Mutating an antibody Fv against a Pseudomonas RxLR effector protein

The target is an RxLR effector protein from Pseudomonas.

Target sequence: MNEPLYTPEQVAKRNAATDKHVRRWLAELPSTEKLEFLKQLWPLNFRFTLLLVQGARLSRQESESLLVHWLRHGNHNGAQELIKRLEPVLGEKRFWRVVAQEELSPAMYDFINYHSHGRLDAERS

Starting antibody, with VH and VL each numbered sequentially: VH: QVQLVQSGAEVKKPGASVKVSCKASGYTFTKFSIHWVRQAPGQGLEWVGWIQSGAGVTFYAQKFRGRVTMTRDTSISTAYMELSRLRSDDTAVYYCARLPFSYSDPEDAEGPWGRGTLVTVSS VL: QAVLTQPPSVSGAPGQRVTISCTGSSSNIGDGGGVHWYQQLPGTAPKLLIYENNKRQSGVPDRFSGSKSGTSASLAITGLQAEDEADYYCQSVDNSLNAYVFGGGTQLTVL

In silico complex, binder last:
Amino acid sequence: MNEPLYTPEQVAKRNAATDKHVRRWLAELPSTEKLEFLKQLWPLNFRFTLLLVQGARLSRQESESLLVHWLRHGNHNGAQELIKRLEPVLGEKRFWRVVAQEELSPAMYDFINYHSHGRLDAERS
Amino acid sequence: QVQLVQSGAEVKKPGASVKVSCKASGYTFTKFSIHWVRQAPGQGLEWVGWIQSGAGVTFYAQKFRGRVTMTRDTSISTAYMELSRLRSDDTAVYYCARLPFSYSDPEDAEGPWGRGTLVTVSS
Amino acid sequence: QAVLTQPPSVSGAPGQRVTISCTGSSSNIGDGGGVHWYQQLPGTAPKLLIYENNKRQSGVPDRFSGSKSGTSASLAITGLQAEDEADYYCQSVDNSLNAYVFGGGTQLTVL
């Protein structure tokens, strides 16, 4: 059984000596392992998780699956960072189509709508 | 001068409905949600639900689903809460409020509450 | 049963420090949800004191402070004054209930 070179707990703590290597290591992981690592990292440090997404060489489908996952299971305090980091990756049209289609918690709805300056309301009206 | 001004006290019989209003001023009404929170005499705060004032999207606490309806009129910056099939244990002060966000502009971090509307349900 | 648990009452003498606890769970405070604190003076609406765990609302004295650790949060009041006598509520969001949730409230008595 192969142990990962880094664990989510190690990465979440940040380490200036290793963070660049973590970015490269993550980018080279197989798709399934990459997505699971990012999902496990989010609750520990969602800001760093979303920074890593930008350099992780994700396909558009992989990025969309993470967005759907975090819209359903992520903490609403990450809403601004979700928009900031994933809208550019998916493109404006795809990002807002996905968000508008998901069943959001009250807090996630309110935070996304606030941090998008009403864009979510506009997409659903 | 951000304000939420609520309608006056109501006395109702069991089985009736009540509609409480909440007029906002001093900010862009459609930018925020209005939350409704109630407080029975001598008791704590209980979240009823919210309405997003722009699109009118609503969320209701499970306890009130099927009895509460929240609406708004953007032309007069007013939110409404209607509670039907009233029972004596619905006697409470009903507040409207904006609840805080993380990472907001400082001026948006203000969390105004209305002064409350006493609804008394008695036979 | 309040989702967030607070002591029903606390007391302190003028000038002293008191703390009010707010105990939640992994589905609310422990899920990274922000914790907010309200003061309710007798006969008035709640007033926001602390938002997002530790940020003071405009006009709130720095003797009020908030903190959060794990599934719990705390409001501290130092230099206790007679006008601090009020009910205090914590508030967060619960992602299992899809609801905004309040603590049961704490009655602070200034001796």
């Amino acid at each position: 059984m192969n142990e990962p070179l880094y664990t989510p707990e190690q990465v979440a703590k940040r380490n200036a000596a290793t963070d660049k290597h973590v970015r490269r290591w993550l980018a080279e992981l197989p798709s399934t392992e990459k997505l699971e690592f990012l999902k496990q990292l989010w609750p520990l440090n969602f800001r760093f998780t979303l920074l890593l997404v930008q350099g992780a060489r994700l396909s558009r489908q992989e990025s969309e699956s993470l967005l759907v996952h975090w819209l359903r299971h992520g903490n609403h305090n990450g809403a601004q960072e979700l928009i900031k980091r994933l809208e550019p990756v998916l493109g404006e049209k795809r990002f807002w189509r996905v968000v508008a289609q998901e069943e959001l918690s009250p807090a996630m709805y309110d935070f996304i709508n606030y941090h998008s300056h009403g864009r979510l309301d506009a997409e659903r009206s | 001068q951000v304000q939420l001004v609520q309608s006056g006290a109501e006395v109702k019989k069991p089985g009736a409905s009540v509609k409480v209003s909440c007029k906002a001023s001093g900010y862009t009404f459609t930018k925020f949600s209005i939350h409704w929170v109630r407080q029975a005499p001598g008791q704590g705060l209980e979240w009823v639900g919210w309405i997003q004032s722009g699109a009118g999207v609503t969320f209701y606490a499970q306890k009130f689903r099927g009895r509460v309806t929240m609406t708004r009129d953007t032309s007069i910056s007013t939110a409404y809460m209607e509670l039907s099939r009233l029972r004596s244990d619905d006697t409470a002060v009903y507040y409207c409020a904006r609840l805080p966000f993380s990472y907001s502009d400082p001026e948006d971090a203000e969390g105004p509450w209305g002064r409350g509307t006493l609804v008394t349900v008695s036979s | 049963q309040a989702v967030l648990t607070q002591p029903p009452s606390v007391s302190g003498a003028p000038g002293q420090r008191v703390t009010i606890s707010c105990t939640g769970s992994s589905s609310n405070i422990g899920d990274g949800g922000g914790v907010h604190w309200y003061q309710q003076l007798p006969g008035t609406a709640p007033k926001l004191l602390i938002y997002e765990n530790n940020k003071r609302q405009s006009g709130v004295p720095d003797r009020f402070s908030g903190s959060k650790s794990g599934t719990s949060a705390s409001l501290a009041i130092t230099g206790l004054q007679a006008e601090d006598e009020a009910d205090y509520y914590c508030q967060s969001v619960d992602n299992s209930l899809n609801a905004y949730v309040f603590g049961g409230g704490t009655q602070l008595t200034v001796l």

All structures and binding outcomes here are computed predictions, with no measurements behind them.

Variant 1. VH His35, in CDR-H1, only grazes target Asp110. Would VH His35→Leu hurt the binder's grip on the target?

Result: Yes, it is predicted to weaken binding greatly, and the starting design remains the current lead. No reliable bound structure emerges. So slight a contact hardly explains the loss; the histidine may instead support the neighbouring loops.

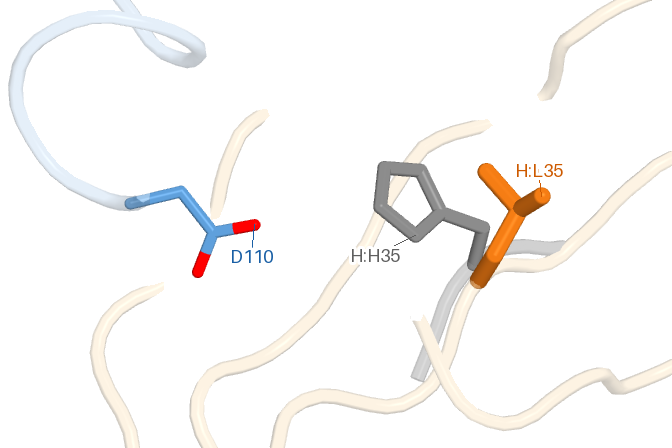
VH His35→Leu near target Asp110, with the old side chain gray, the new one orange and the target blue. The close-ups each come from a single predicted structure, whose polar contacts are dashed; some don't hold up in repeat predictions, and the text doesn't count them.

Variant 2. VH Phe101, in CDR-H3, rests against target Asp110, Phe111 and Tyr114, while VL Gly33, in CDR-L1, skims target Asn75, His76 and Asn77. Is it true that VH Phe101→Ile + VL Gly33→Ala would impair recognition?

Result: Not true; predicted recognition improves greatly, and this becomes the current lead. The isoleucine keeps the two aromatic partners and leaves target Asp110, the alanine's contacts stay faint, and VL Tyr100 reaches target Pro106. A branched side chain may fit the aromatic patch well, or alanine may steady its loop, but neither mutation can be credited alone.

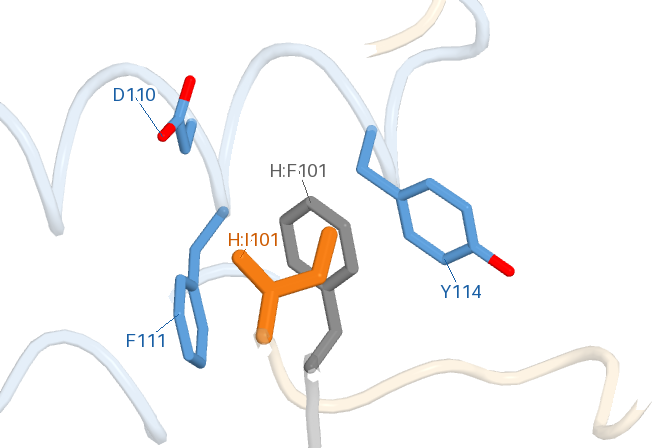
VH Phe101→Ile with target Asp110, Phe111 and Tyr114.

Variant 3. VH Ser33, in CDR-H1, hydrogen-bonds to target Asp110, and VL Asp31, in CDR-L1, makes a backbone hydrogen bond with target Asn75. Should VH Ser33→Gln + VL Asp31→Thr go into affinity maturation?

Result: No; the pair severely undermines predicted binding. The antibody cannot be placed with confidence. Glutamine may be too long for the serine's space, though the threonine could also be responsible.

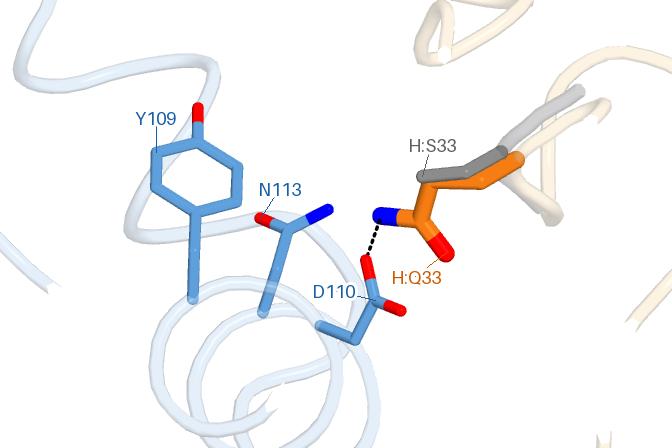
VH Ser33→Gln with target Tyr109, Asp110 and Asn113.

Variant 4. In the current lead, VH Ser104 of CDR-H3 has a backbone hydrogen bond with target Tyr114. Would VH Ser104→Ala loosen the binder's grip?

Result: No, it is expected to improve it, and the mutation joins the current lead. Alanine packs against the tyrosine in place of that bond, while VL Asn98 and VL Tyr100 lose contact with target Ser105 and Pro106, respectively. A methyl group probably suits the aromatic ring better than a polar side chain does.

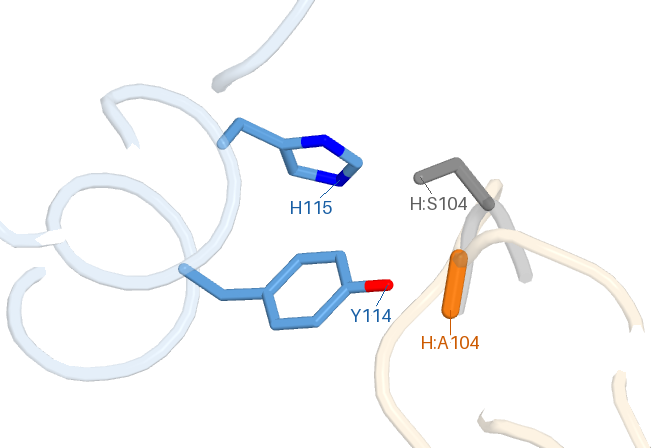
VH Ser104→Ala with target Tyr114 and His115.

Variant 5. VH Ser33 bonds to target Asp110, while VH Tyr103, in CDR-H3, brushes target Arg47, Asn77, Gln80 and His115. Is it true that VH Ser33→Phe + VH Tyr103→Leu would impair recognition?

Result: True, predicted recognition is badly impaired, and no dependable complex is obtained. Phenylalanine adds bulk and cannot hydrogen-bond to the aspartate, a plausible cause, although the leucine's share is unknown.

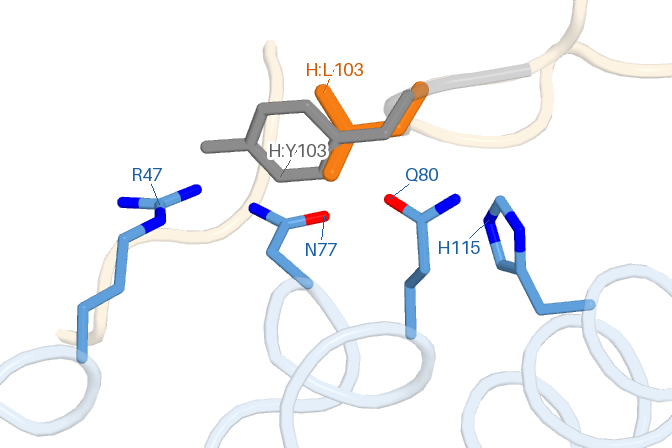
VH Tyr103→Leu with target Arg47, Asn77, Gln80 and His115.

Variant 6. VH Ile101 sits against target Phe111 and Tyr114. Should VH Ile101→Leu go into affinity maturation?

Result: No; computed binding falls sharply. Leucine keeps both partners and adds target Asp110, which VH Trp50 stops packing against. VL regains its contacts with target Ser105 and Pro106. Branching may matter, but these shifts do not explain so large a loss.

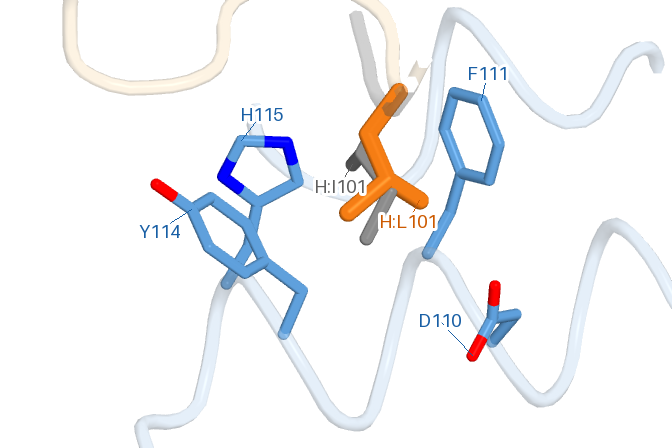
VH Ile101→Leu with target Asp110, Phe111, Tyr114 and His115.

Variant 7. VL Ala33 lightly touches target Asn75, His76 and Asn77, and VL Asn98, in CDR-L3, lies against target Pro106. Would VL Ala33→Tyr + VL Asn98→Asp hurt the binder's grip?

Result: Yes, modelled binding is much weaker. The tyrosine presses on target Asn75 and His76 and the aspartate keeps the proline contact, but VL Asp31 and VL Gly32 lose their backbone hydrogen bonds with target Asn75 and Asn77. The large ring may displace CDR-L1, and the added charge may also contribute.

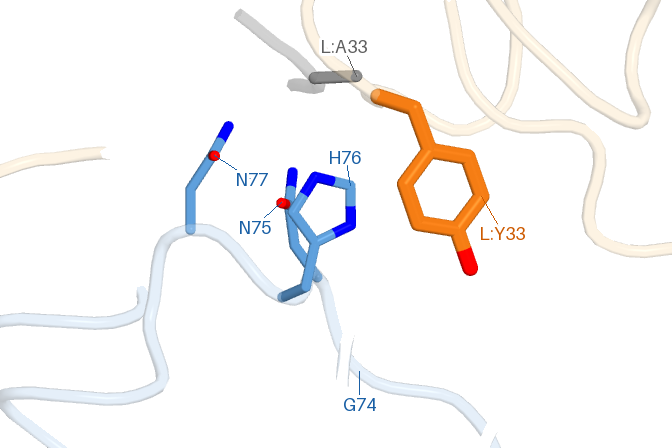
VL Ala33→Tyr with target Gly74, Asn75, His76 and Asn77.

Variant 8. VH Ile101 makes nonpolar contact with target Phe111 and Tyr114. Is it true that VH Ile101→Tyr would impair recognition?

Result: Not true; predicted recognition stays about steady, and isoleucine is retained. Tyrosine keeps both contacts and also touches and hydrogen-bonds to target Asp110, while VH Ser102 loses its packing with target Phe111. Gain and loss may cancel.

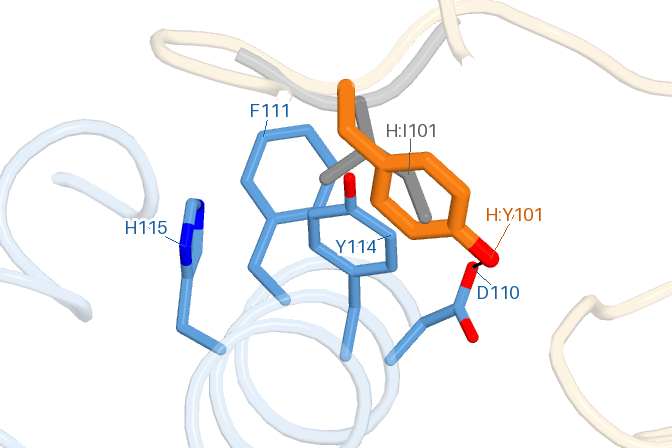
VH Ile101→Tyr with target Asp110, Phe111, Tyr114 and His115.

Variant 9. VH Asp105, in CDR-H3, forms a backbone hydrogen bond with target Tyr114. Should VH Asp105→Glu go into affinity maturation?

Result: Optional; predicted binding is essentially unaffected, and the current lead stands. The bond persists, and VL Asn98 picks up target Ser105. With the charge preserved, an extra methylene appears tolerable.

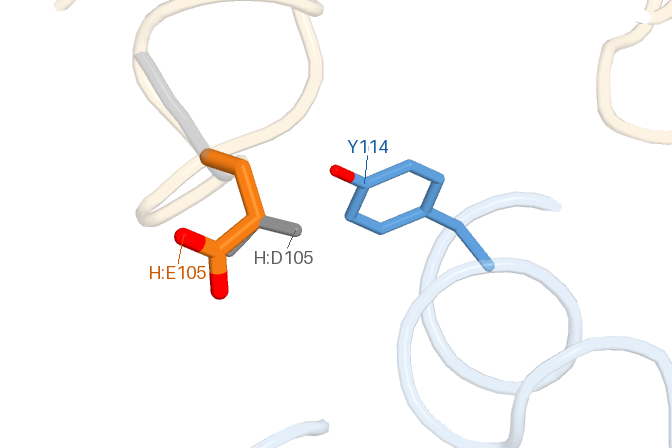
VH Asp105→Glu with target Tyr114.

Variant 10. VL Gly32, in CDR-L1, has a backbone hydrogen bond with target Asn77, and VL Tyr100, in CDR-L3, rests on target Ala107. Would VL Gly32→Asp + VL Tyr100→Phe hurt the binder's grip?

Result: Yes, the pair is predicted to weaken binding. Yet the aspartate adds a backbone bond with target Asn75, the phenylalanine adds target Pro106, and VL Asn98 reaches target Ser105. These gains leave the decline unexplained.

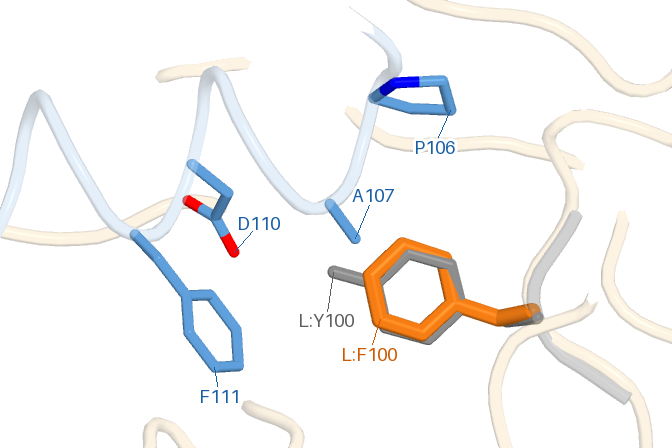
VL Tyr100→Phe, one of the paired mutations, with target Pro106, Ala107, Asp110 and Phe111.

Variant 11. VL Tyr100 contacts target Ala107. Is it true that VL Tyr100→Phe alone would impair recognition?

Result: True, computed recognition is impaired, even though the ring now meets both target Pro106 and Ala107. Removing the hydroxyl is therefore enough to cause a loss, perhaps because it suits the polar surroundings near target Asp110.

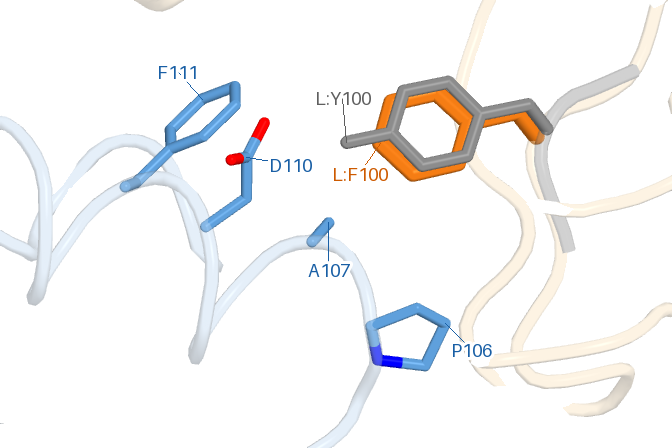
VL Tyr100→Phe with target Pro106, Ala107, Asp110 and Phe111.

Variant 12. VL Gly34, in CDR-L1, scarcely reaches target Asn77. Should VL Gly34→Phe go into affinity maturation?

Result: Yes; it boosts predicted binding and enters the current lead. The ring lies against target Asn77, probably filling space that glycine leaves empty.

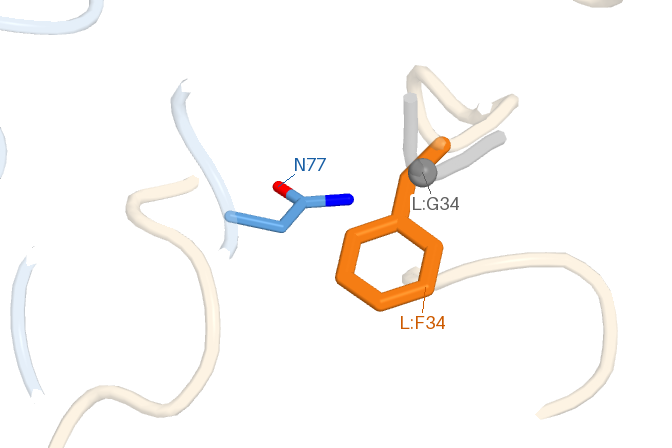
VL Gly34→Phe with target Asn77.

Variant 13. VH Ile101 contacts target Phe111 and Tyr114. Its neighbour VH Ser102 touches target Asn77 and Phe111, hydrogen-bonds to that asparagine, and has a backbone bond with target His115. Would VH Ile101→Val + VH Ser102→Leu loosen the binder's grip?

Result: Yes, binding is expected to weaken. Both positions keep their packing partners and the backbone bond survives, but target Asn77 loses the serine's hydrogen bond and its contact with VH Tyr103. The missing hydroxyl is a likely cause, though the smaller valine may matter too.

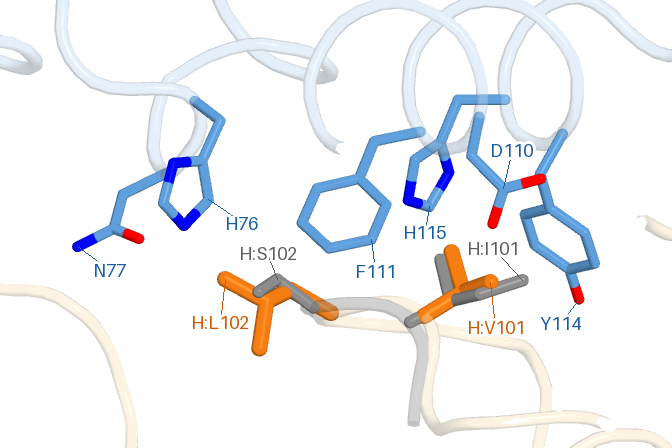
VH Ile101→Val + VH Ser102→Leu with target His76, Asn77, Asp110, Phe111, Tyr114 and His115.

Variant 14. VH Ser33 offers a hydrogen bond to target Asp110. Is it true that VH Ser33→His would impair recognition?

Result: True, modelled recognition declines. Histidine keeps the bond and presses against target Asp110, which also gains packing from VH Ile101 and a hydrogen bond from VL Tyr100. However, VH Trp50 loses that aspartate and VH Phe59 loses target Tyr109. Crowding seems likely, and would also fit the glutamine and phenylalanine variants here.

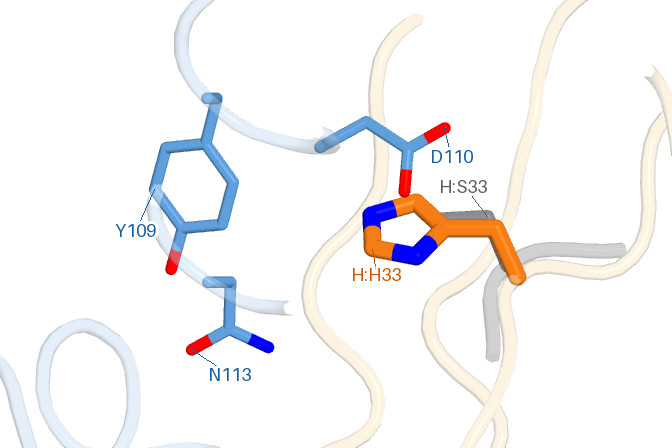
VH Ser33→His with target Tyr109, Asp110 and Asn113.

Variant 15. VH Asp105 meets target Tyr114 through a backbone hydrogen bond. Should VH Asp105→Phe go into affinity maturation?

Result: No; predicted binding drops steeply. The bond disappears, leaving only a glancing contact. Since glutamate is tolerated, an acidic or at least polar side chain may help keep this loop in shape.

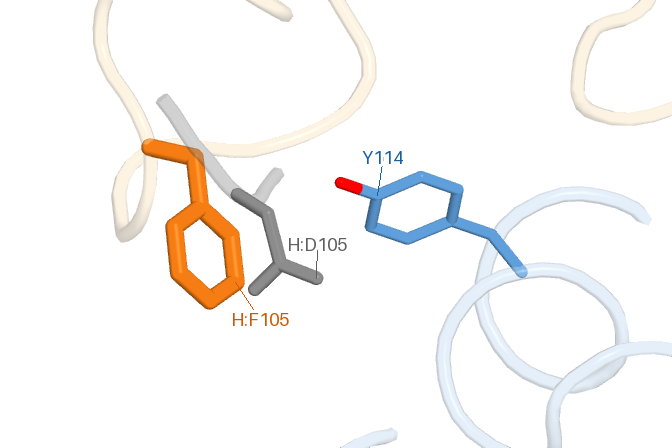
VH Asp105→Phe with target Tyr114.

Variant 16. VH Ala55, in CDR-H2, sits against target Asp121. Would VH Ala55→Ser hurt the binder's grip?

Result: No, binding is predicted to hold roughly steady, and alanine stays. Serine adds a hydrogen bond to the aspartate, while VH Gln52 stops packing against it. The new bond may merely repay that loss and the cost of shedding water.

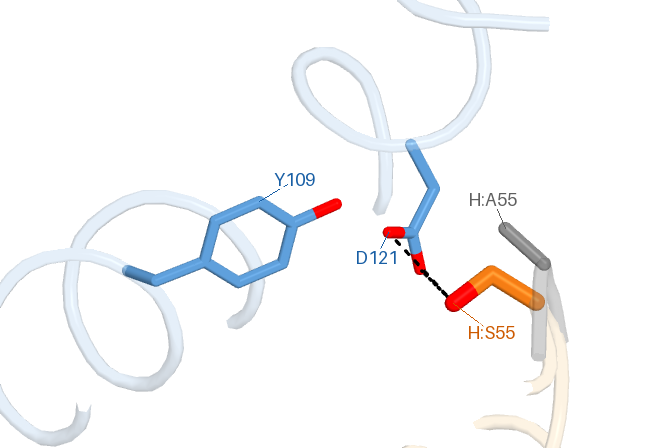
VH Ala55→Ser with target Tyr109 and Asp121.

Variant 17. VH Asp108, in CDR-H3, both touches and hydrogen-bonds to target Tyr114. Is it true that VH Asp108→Val would impair recognition?

Result: True, predicted recognition suffers greatly. Valine keeps the contact without the bond, and VH Ala104 no longer packs against that tyrosine. Target Asn77 also loses its bond to VH Ser102 and its contact with VH Tyr103, suggesting that the aspartate positions much of CDR-H3.

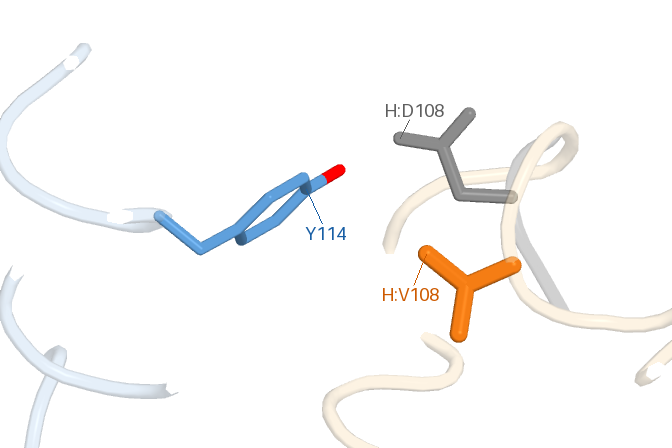
VH Asp108→Val with target Tyr114.

The best design overall is variant 12, carrying VH Phe101→Ile + VH Ser104→Ala + VL Gly33→Ala + VL Gly34→Phe. It is predicted to bind far better than the starting antibody, with a confidently modelled interface.

Final sequence: VH: QVQLVQSGAEVKKPGASVKVSCKASGYTFTKFSIHWVRQAPGQGLEWVGWIQSGAGVTFYAQKFRGRVTMTRDTSISTAYMELSRLRSDDTAVYYCARLPISYADPEDAEGPWGRGTLVTVSS VL: QAVLTQPPSVSGAPGQRVTISCTGSSSNIGDGAFVHWYQQLPGTAPKLLIYENNKRQSGVPDRFSGSKSGTSASLAITGLQAEDEADYYCQSVDNSLNAYVFGGGTQLTVL

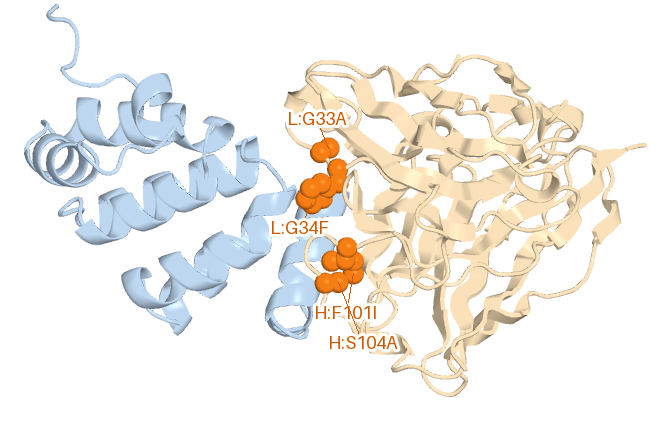
The final complex, with the target pale blue, the antibody pale orange and the mutated side chains as orange spheres.

Against this target, the predictions favor nonpolar contact with target Phe111 and Tyr114, surrounded by well-placed hydrogen bonds. They favor isoleucine or tyrosine at VH 101, alanine at VH 104, and phenylalanine at VL 34 against target Asn77. The polar links to preserve are VH Ser33 to target Asp110, VH Asp108 to target Tyr114, and probably VH Ser102 to target Asn77 and the CDR-L1 backbone bonds. VH His35, VL Tyr100 and an acidic residue at VH 105 are also preferred. VH Trp50 and VH Phe59 cover target Pro106 and Tyr109, though no variant tests them.

The predictions disfavor bulk at VH 33, leucine at VH 101, and the hydrophobic replacements tried at VH 35, 105 and 108. A large ring at VL 33 is suspect as well. Extra contacts alone do not ensure better predicted binding, especially when they displace existing ones.